The target is a MarR family transcriptional regulator from Gordonia.

Target sequence: MTRSLPQIIGSTESALGALLDHELAPFPALGRDEWIYLNMSLAGAPLPAIATTLQQSVESVERIRITLRDNGILDAAGALTSAGNDQLTAARESVGAATAQLTADIDASDIETTARTLELVQQRARTQTTAG
Starting binder sequence: SDDDDSEALDAFNARMLRELFSEIAAKEALRAELRQRVAEEGDEDAEEELKEVEEELKDLYRQLRHFFYWNASNEENFKIAAEYPKN

Here is the predicted structure of the unmutated complex.
Amino acid sequence: MTRSLPQIIGSTESALGALLDHELAPFPALGRDEWIYLNMSLAGAPLPAIATTLQQSVESVERIRITLRDNGILDAAGALTSAGNDQLTAARESVGAATAQLTADIDASDIETTARTLELVQQRARTQTTAG
Amino acid sequence: SDDDDSEALDAFNARMLRELFSEIAAKEALRAELRQRVAEEGDEDAEEELKEVEEELKDLYRQLRHFFYWNASNEENFKIAAEYPKN
């Protein structure tokens, strides 16, 4: 009949991850780690913040940057090449379109209520795990 | 109406990102303090609090990754990420 809320949350997270992988698949240089690196780096995030976000060492994030350079996405200075810009733009368009489709025809008030409900559930879960 | 809803959602996302960065910065500062107390004093209460802060940071960074998975196509989010504490 009705799945439990935790089951729905877990299934939704898994489905969204698979969707992201699907949308990035045409861009083999842009896996999840490269996707995060590029978007954060272009926004000016420093290397340690990117490393913490990815839960990787700074050395590992440096290898991501080197791979992007070797694949022609970044130049020697770490700036986006013309080809890299074309691919990132196309990838952003794909992910953006997929994201827009997910909530198409869903009222903004329903989305907001859902977010508030999930935040409350999170708070209650955290409170229980920290109860002494 | 659709334009108004989109702007409201963008503003909500921007607020969420700023709040997330603020929480991360506060928890990282607390983690550093607790690590020092554990190292210098062998403080068992600080050890327990450190475990809780480490778990909270894992969750906060998971939220940050998910935010960037889906909101990276929004240029305003890039500007907010540039405000990320660099200390």

Every structure and outcome described here is a prediction model's reading of the interface, not a laboratory measurement.

S73P, in the loop between the binder's second and third helices, ranked about level with the starting design, which remained the current lead. The model had not settled on a placement for the starting binder, so there was no reliable contact at Ser73 to compare. Pro73 made only slight contact with the target's Arg92. That small, nonpolar side chain offers little to a charged arginine, which may be why predicted binding hardly moved.

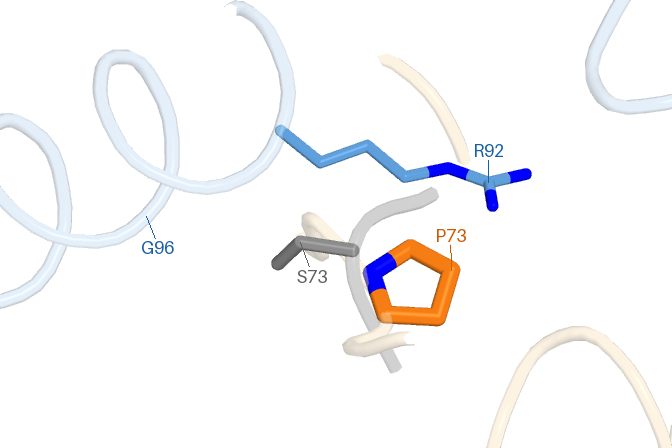
Close-up of S73P, with the old side chain in gray, the new one in orange and the target's Arg92 and Gly96 in blue. Each close-up shows one of several predicted models, with close polar atoms joined by dashes; the text counts only contacts that most of the models share.

Y61S, on helix 2, left computed binding about where it was, and the lead was unchanged. The mutation replaced a large aromatic side chain with a small polar one. Neither version was placed dependably against the target, so the result says little about what position 61 needs.

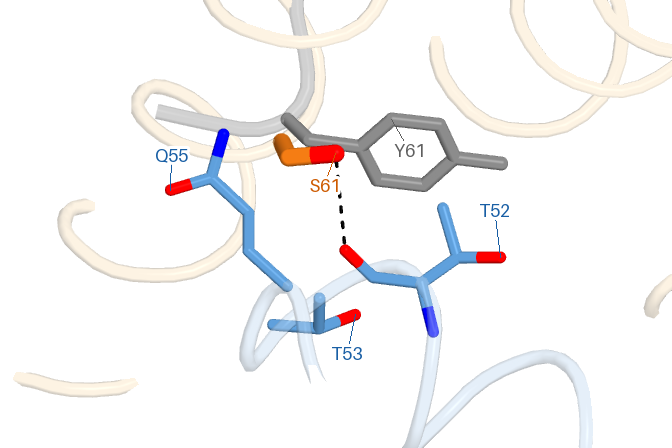
Close-up of Y61S, with the target's Thr52, Thr53 and Gln55.

E28D, on helix 1, also ranked about the same as the current lead and was not carried forward. Aspartate keeps the negative charge of glutamate on a shorter side chain, so the change was a mild one. Again neither version had a dependable placement, and no contact was available to explain the result.

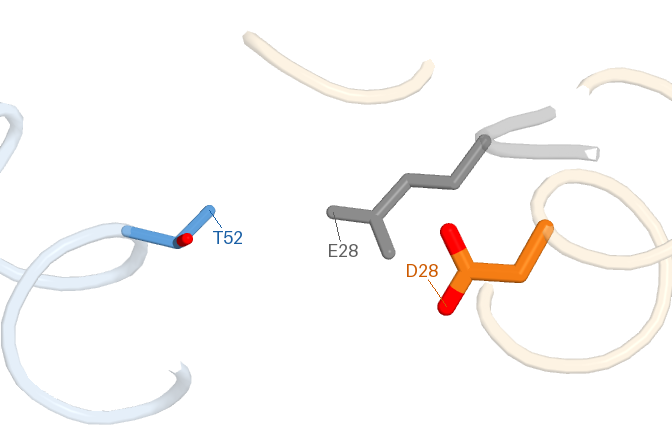
Close-up of E28D, with the target's Thr52.

W70Y, on helix 2, ranked higher than the starting design and became the current lead. Trp70 had no settled position at the interface. Tyr70 was modelled against the target's Leu16 and Leu20, with its side chain hydrogen-bonded to the backbone of Gly17. Tyrosine probably suits this site because it pairs an aromatic ring with a polar hydroxyl, serving both the leucines and the exposed backbone.

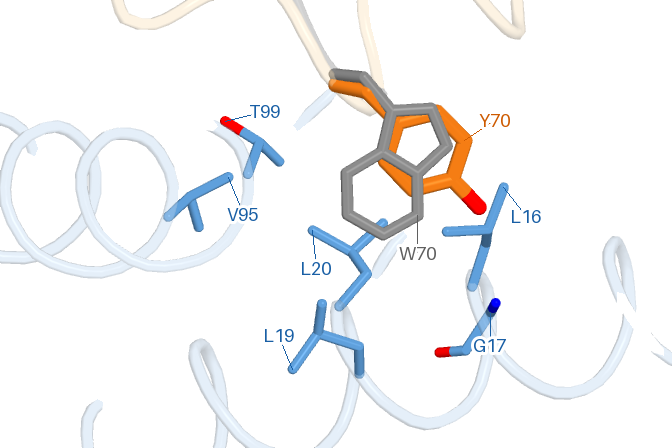
Close-up of W70Y, with the target's Leu16, Gly17, Leu19, Leu20, Val95 and Thr99.

S73Y, back in the loop, was predicted to weaken binding by a wide margin, so the lead kept its serine. In the lead, Ser73 only grazed the target's Arg92 and Gly96. With Tyr73 the model no longer settled on any placement. The likeliest reason is size: a bulky ring may not fit where a small side chain sat close to the target.

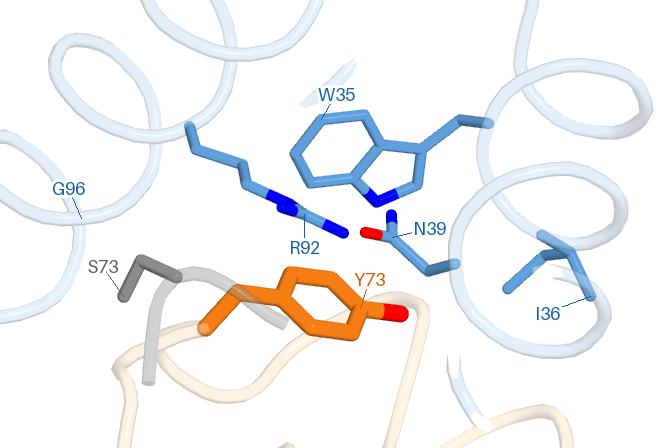
Close-up of S73Y, with the target's Trp35, Ile36, Asn39, Arg92 and Gly96.

R65Q, on helix 2, ranked far lower than the current lead and was dropped. Arg65 had lain against the target's Thr53 and hydrogen-bonded to Gln55, and the mutant had no dependable contacts in their place. Glutamine is also polar, but it is shorter and uncharged, so it may not have reached the same partners.

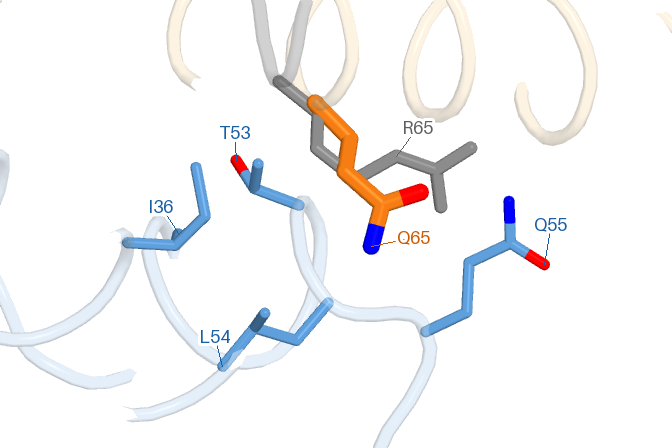
Close-up of R65Q, with the target's Ile36, Thr53, Leu54 and Gln55.

F68L, on helix 2, was predicted to diminish binding, and Phe68 stayed in the lead. The phenylalanine had rested on the target's Asn39 and Met40, whereas the leucine mutant had no settled placement. Leucine is still hydrophobic but smaller and not aromatic, so the loss of contact surface may account for the drop.

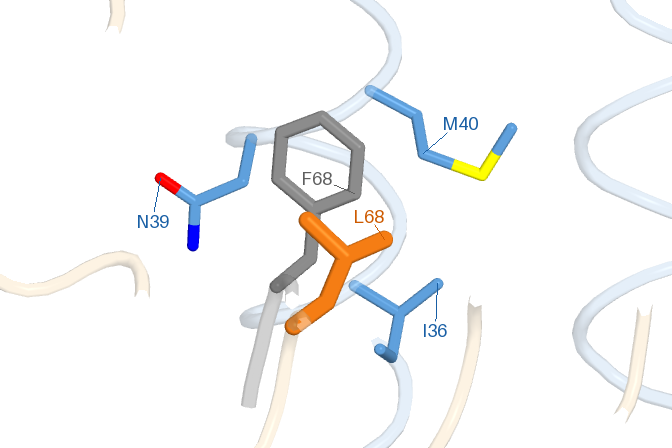
Close-up of F68L, with the target's Ile36, Asn39 and Met40.

F68D, at the same position, sent computed binding down much further, and the lead again stood. The same contacts with Asn39 and Met40 were at stake, and the mutant found no dependable pose. Aspartate is small and negatively charged, so it was presumably a poor replacement for a ring resting on methionine.

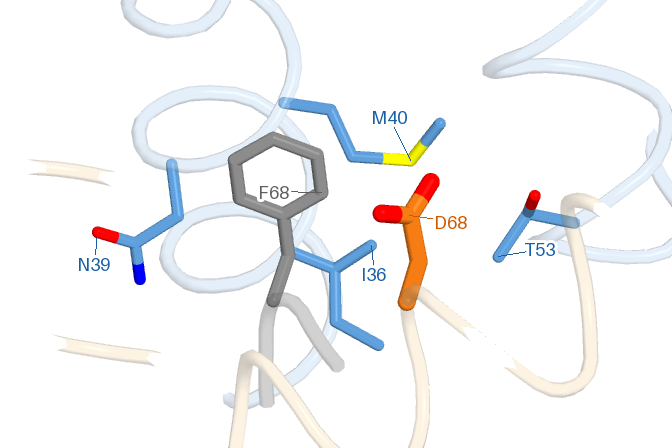
Close-up of F68D, with the target's Ile36, Asn39, Met40 and Thr53.

Y61L, on helix 2, ranked far lower than the current lead, which kept Tyr61. In the lead this tyrosine covered the target's Ala49, Thr52 and Thr53, and with Leu61 no settled contact remained. Leucine lacks both the broad ring and the hydroxyl, either of which may matter beside two threonines.

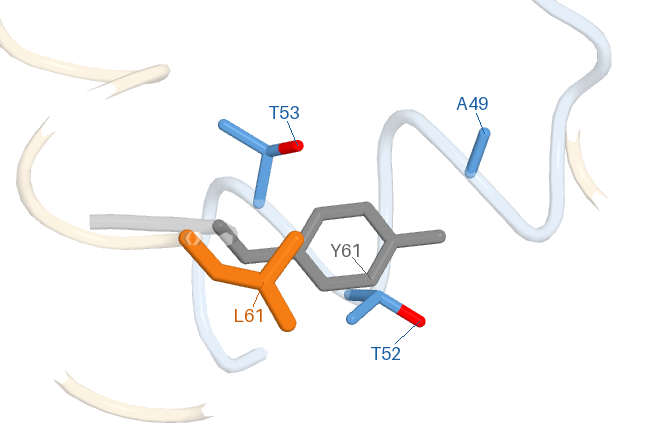
Close-up of Y61L, with the target's Ala49, Thr52 and Thr53.

Y70M + S73W, which joined a helix 2 mutation to one in the neighboring loop, was predicted to weaken binding and was not kept. Tyr70 had contacted Leu16 and Leu20 and hydrogen-bonded to the backbone of Gly17, while Ser73 had brushed Arg92 and Gly96. The double mutant had no dependable placement. Methionine cannot replace the tyrosine's hydroxyl, and tryptophan is far bulkier than serine, but the pair cannot show which change did the harm.

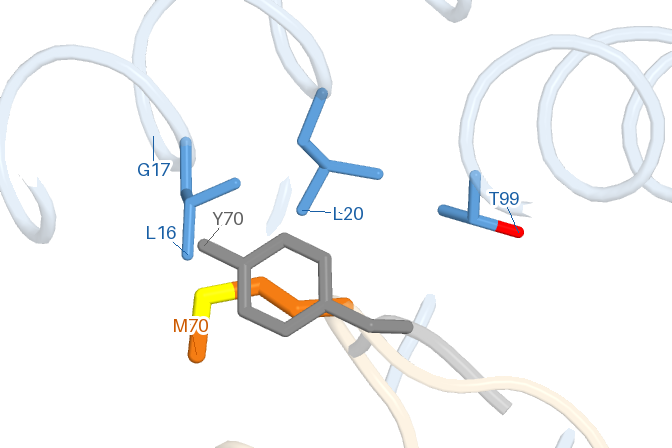
Close-up of Y70M, with the mutant laid onto the earlier design's pose, and the target's Leu16, Gly17, Leu20 and Thr99.

A82S, on helix 3, ranked far higher than the current lead and replaced it. Its own contacts do not explain this, since both Ala82 and Ser82 only grazed the target's Ala43. The differences lay elsewhere: Leu9 now rested on Ile111, the backbone of Ala72 hydrogen-bonded to Arg92, and Lys86 lay against Ala45. Why a single added hydroxyl should accompany those shifts remains unclear.

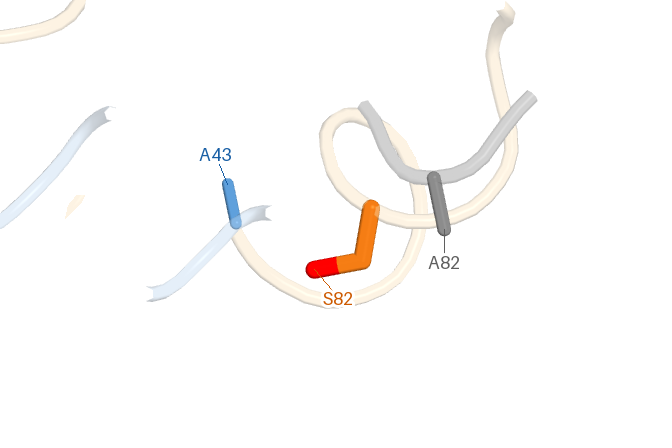
Close-up of A82S, with the old binder laid onto the new pose, and the target's Ala43.

P85F, also on helix 3, was predicted to strengthen binding and became the current lead. Pro85 had no steady contact with the target, while Phe85 covered Met40, Ala43, Gly44, Ala45 and Pro46. A large hydrophobic ring plausibly suits this mostly nonpolar patch. The gain came despite losses elsewhere, including the hydrogen bond from Arg65 to the backbone of Thr53 and the contact between Lys86 and Ala45.

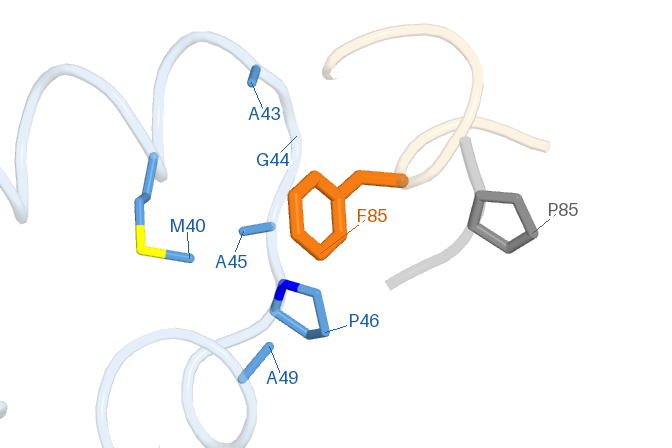
Close-up of P85F, with the target's Met40, Ala43, Gly44, Ala45, Pro46 and Ala49.

M16N + Y70T, on helices 1 and 2, ranked lower than the current lead, which was left as it was. Met16 had only brushed the target's Glu119, and Asn16 made no steady contact. Thr70 gave up the packing on Leu16 and Gly17 and the side-chain bond to the Gly17 backbone, keeping only a bond from its own backbone to Thr99. A salt bridge between Glu75 and Arg92 also disappeared. Threonine's smaller, nonaromatic side chain may have contributed, though the two mutations were not separated.

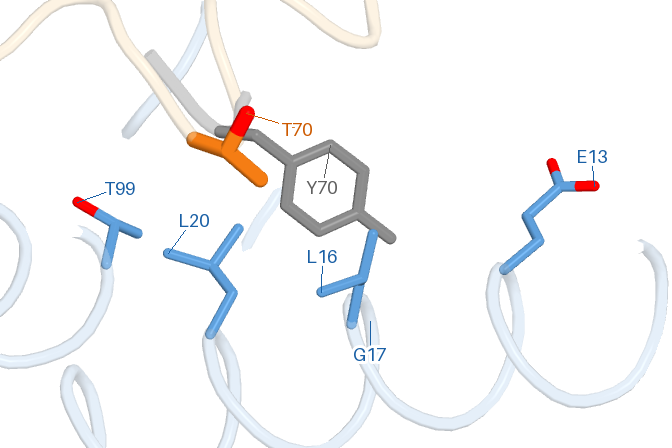
Close-up of Y70T, with the target's Glu13, Leu16, Gly17, Leu20 and Thr99.

D5N + Y69L, on helices 1 and 2, gave stronger predicted binding and became the current lead. Asp5 had sat near the target's Asp107, two negative charges close together. Asn5 lay against Asp107 and hydrogen-bonded through its side chain to the backbone of Ile106 and Ala108. Leu69 kept contact with Leu20, Arg32 and Ile36 but lost Tyr69's packing on Trp35 and its hydrogen bond to Asp21. Relief of the charge repulsion is a reasonable explanation, but the pair does not isolate it.

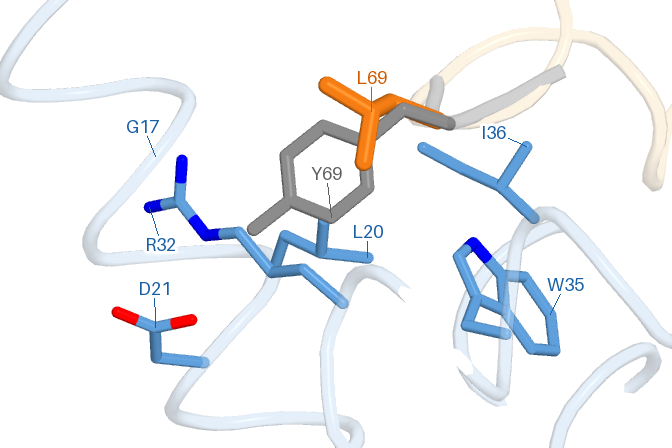
Close-up of Y69L, with the target's Gly17, Leu20, Asp21, Arg32, Trp35 and Ile36.

F12L, on helix 1, ranked about even with the current lead, which kept its phenylalanine. Phe12 touched the target's Ile111, Glu112 and Ala115, and Leu12 held on to the first two. Arg15 also gained a salt bridge with Glu112. Both side chains are hydrophobic, which may be enough for this site.

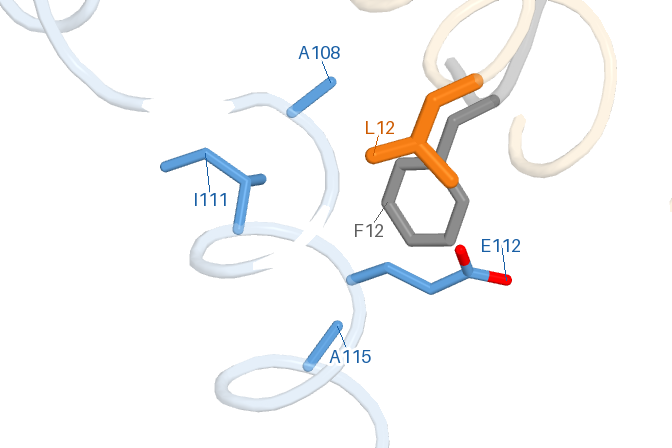
Close-up of F12L, with the target's Ala108, Ile111, Glu112 and Ala115.

L69K, on helix 2, brought no real change in computed binding, and Leu69 stayed. Lys69 still lay against Leu20 and Ile36, and its backbone kept the hydrogen bond to Trp35, but its positive charge now sat near that of Arg32. The contacts that survived may have offset this unfavorable pairing.

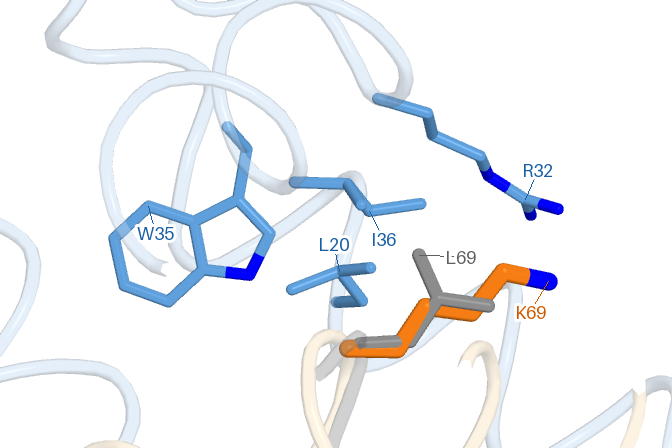
Close-up of L69K, with the target's Leu20, Arg32, Trp35 and Ile36.

L69N, at the same position, was likewise predicted to bind about as well as the current lead, which did not change. Asn69 kept Leu20, Ile36 and the backbone bond to Trp35, losing only the contact with Arg32. Nearby, Tyr70 exchanged its packing on Gly17 for contact with Thr99 and a side-chain bond to the backbone of Leu16. The site seems to accept a polar side chain as readily as a greasy one.

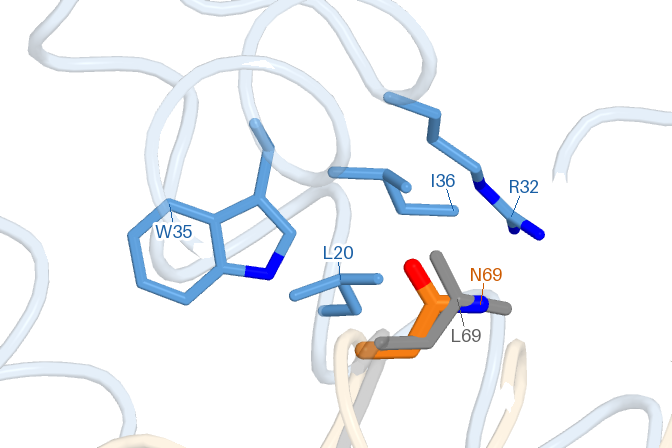
Close-up of L69N, with the target's Leu20, Arg32, Trp35 and Ile36.

F85M, on helix 3, ranked on a par with the current lead, and Phe85 was retained. Met85 still covered Met40, Ala43 and Ala45 but no longer reached Gly44 or Pro46. Methionine is also large and hydrophobic, which may be why the narrower contact cost so little.

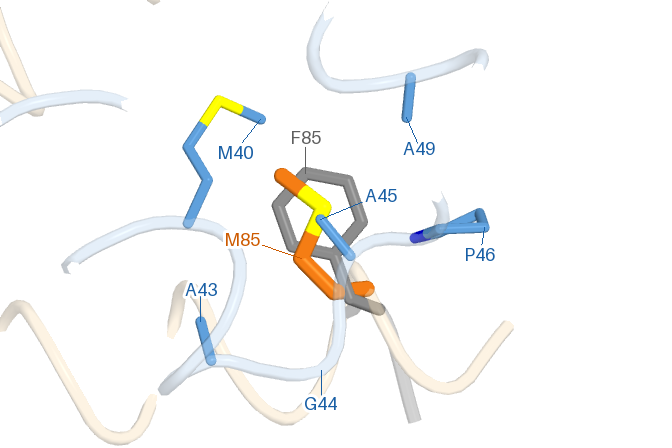
Close-up of F85M, with the target's Met40, Ala43, Gly44, Ala45, Pro46 and Ala49.

K58L + F68V, both on helix 2, left predicted binding about the same, and neither mutation was adopted. Lys58 had only grazed Gln55, and Leu58 made no steady contact. Val68 stayed on Ile36 and Met40 but lost Asn39, Ala43 and the backbone bond to Trp35. Valine is smaller yet still hydrophobic, so the contacts it kept may have limited the cost.

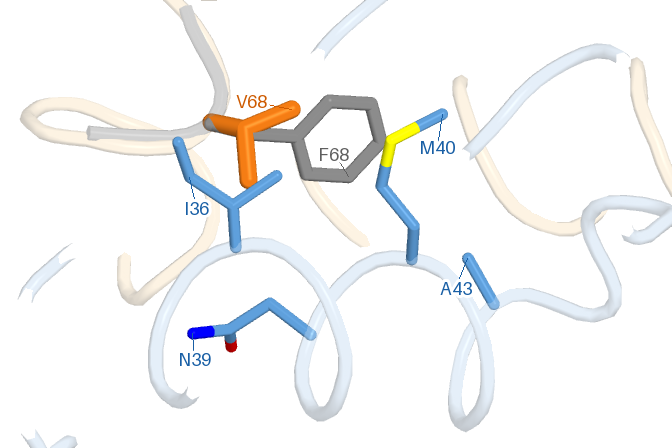
Close-up of F68V, with the target's Ile36, Asn39, Met40 and Ala43.

The best design overall was therefore the lead set by D5N + Y69L, which also carried W70Y, A82S and P85F. It ranked far higher than the starting design, and the model placed it against the target with confidence.

Final binder sequence: SDDDNSEALDAFNARMLRELFSEIAAKEALRAELRQRVAEEGDEDAEEELKEVEEELKDLYRQLRHFFLYNASNEENFKIASEYFKN

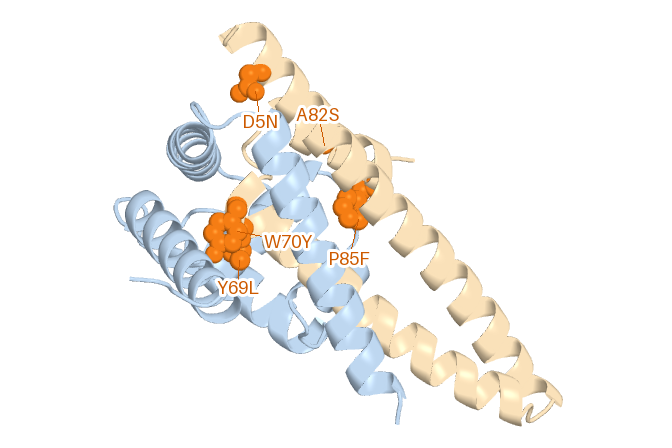
The whole final complex, with the target in pale blue, the binder in pale orange and the side chains that differ from the start as orange spheres.

The predictions favor a binder whose second helix carries much of the interface. Position 70 calls for tyrosine, which meets Leu16, Leu20 and the Gly17 backbone; tryptophan ranked lower, as did methionine and threonine, though those two were tried only alongside other mutations. Position 61 favors tyrosine over leucine beside Thr52 and Thr53, and position 65 favors arginine over glutamine near Thr53. Position 68 needs a hydrophobic side chain against Ile36 and Met40. Phenylalanine is the safest choice there and aspartate the one to avoid, although valine, paired with K58L, was tolerated in a later lead. Position 69 is permissive, since leucine, lysine and asparagine ranked alike.

On helix 3, position 85 wants a large hydrophobic side chain over Met40, Ala43 and Ala45, and phenylalanine and methionine served about equally. Serine is favored at position 82, for reasons the contacts do not show. On helix 1, position 12 accepts phenylalanine or leucine against Ile111, and an uncharged asparagine at position 5 looks preferable to an aspartate facing Asp107, though that mutation was never tested alone. In the loop, position 73 is best kept small near Arg92: tyrosine there was strongly disfavored, and tryptophan appeared only in a double mutant that also ranked lower.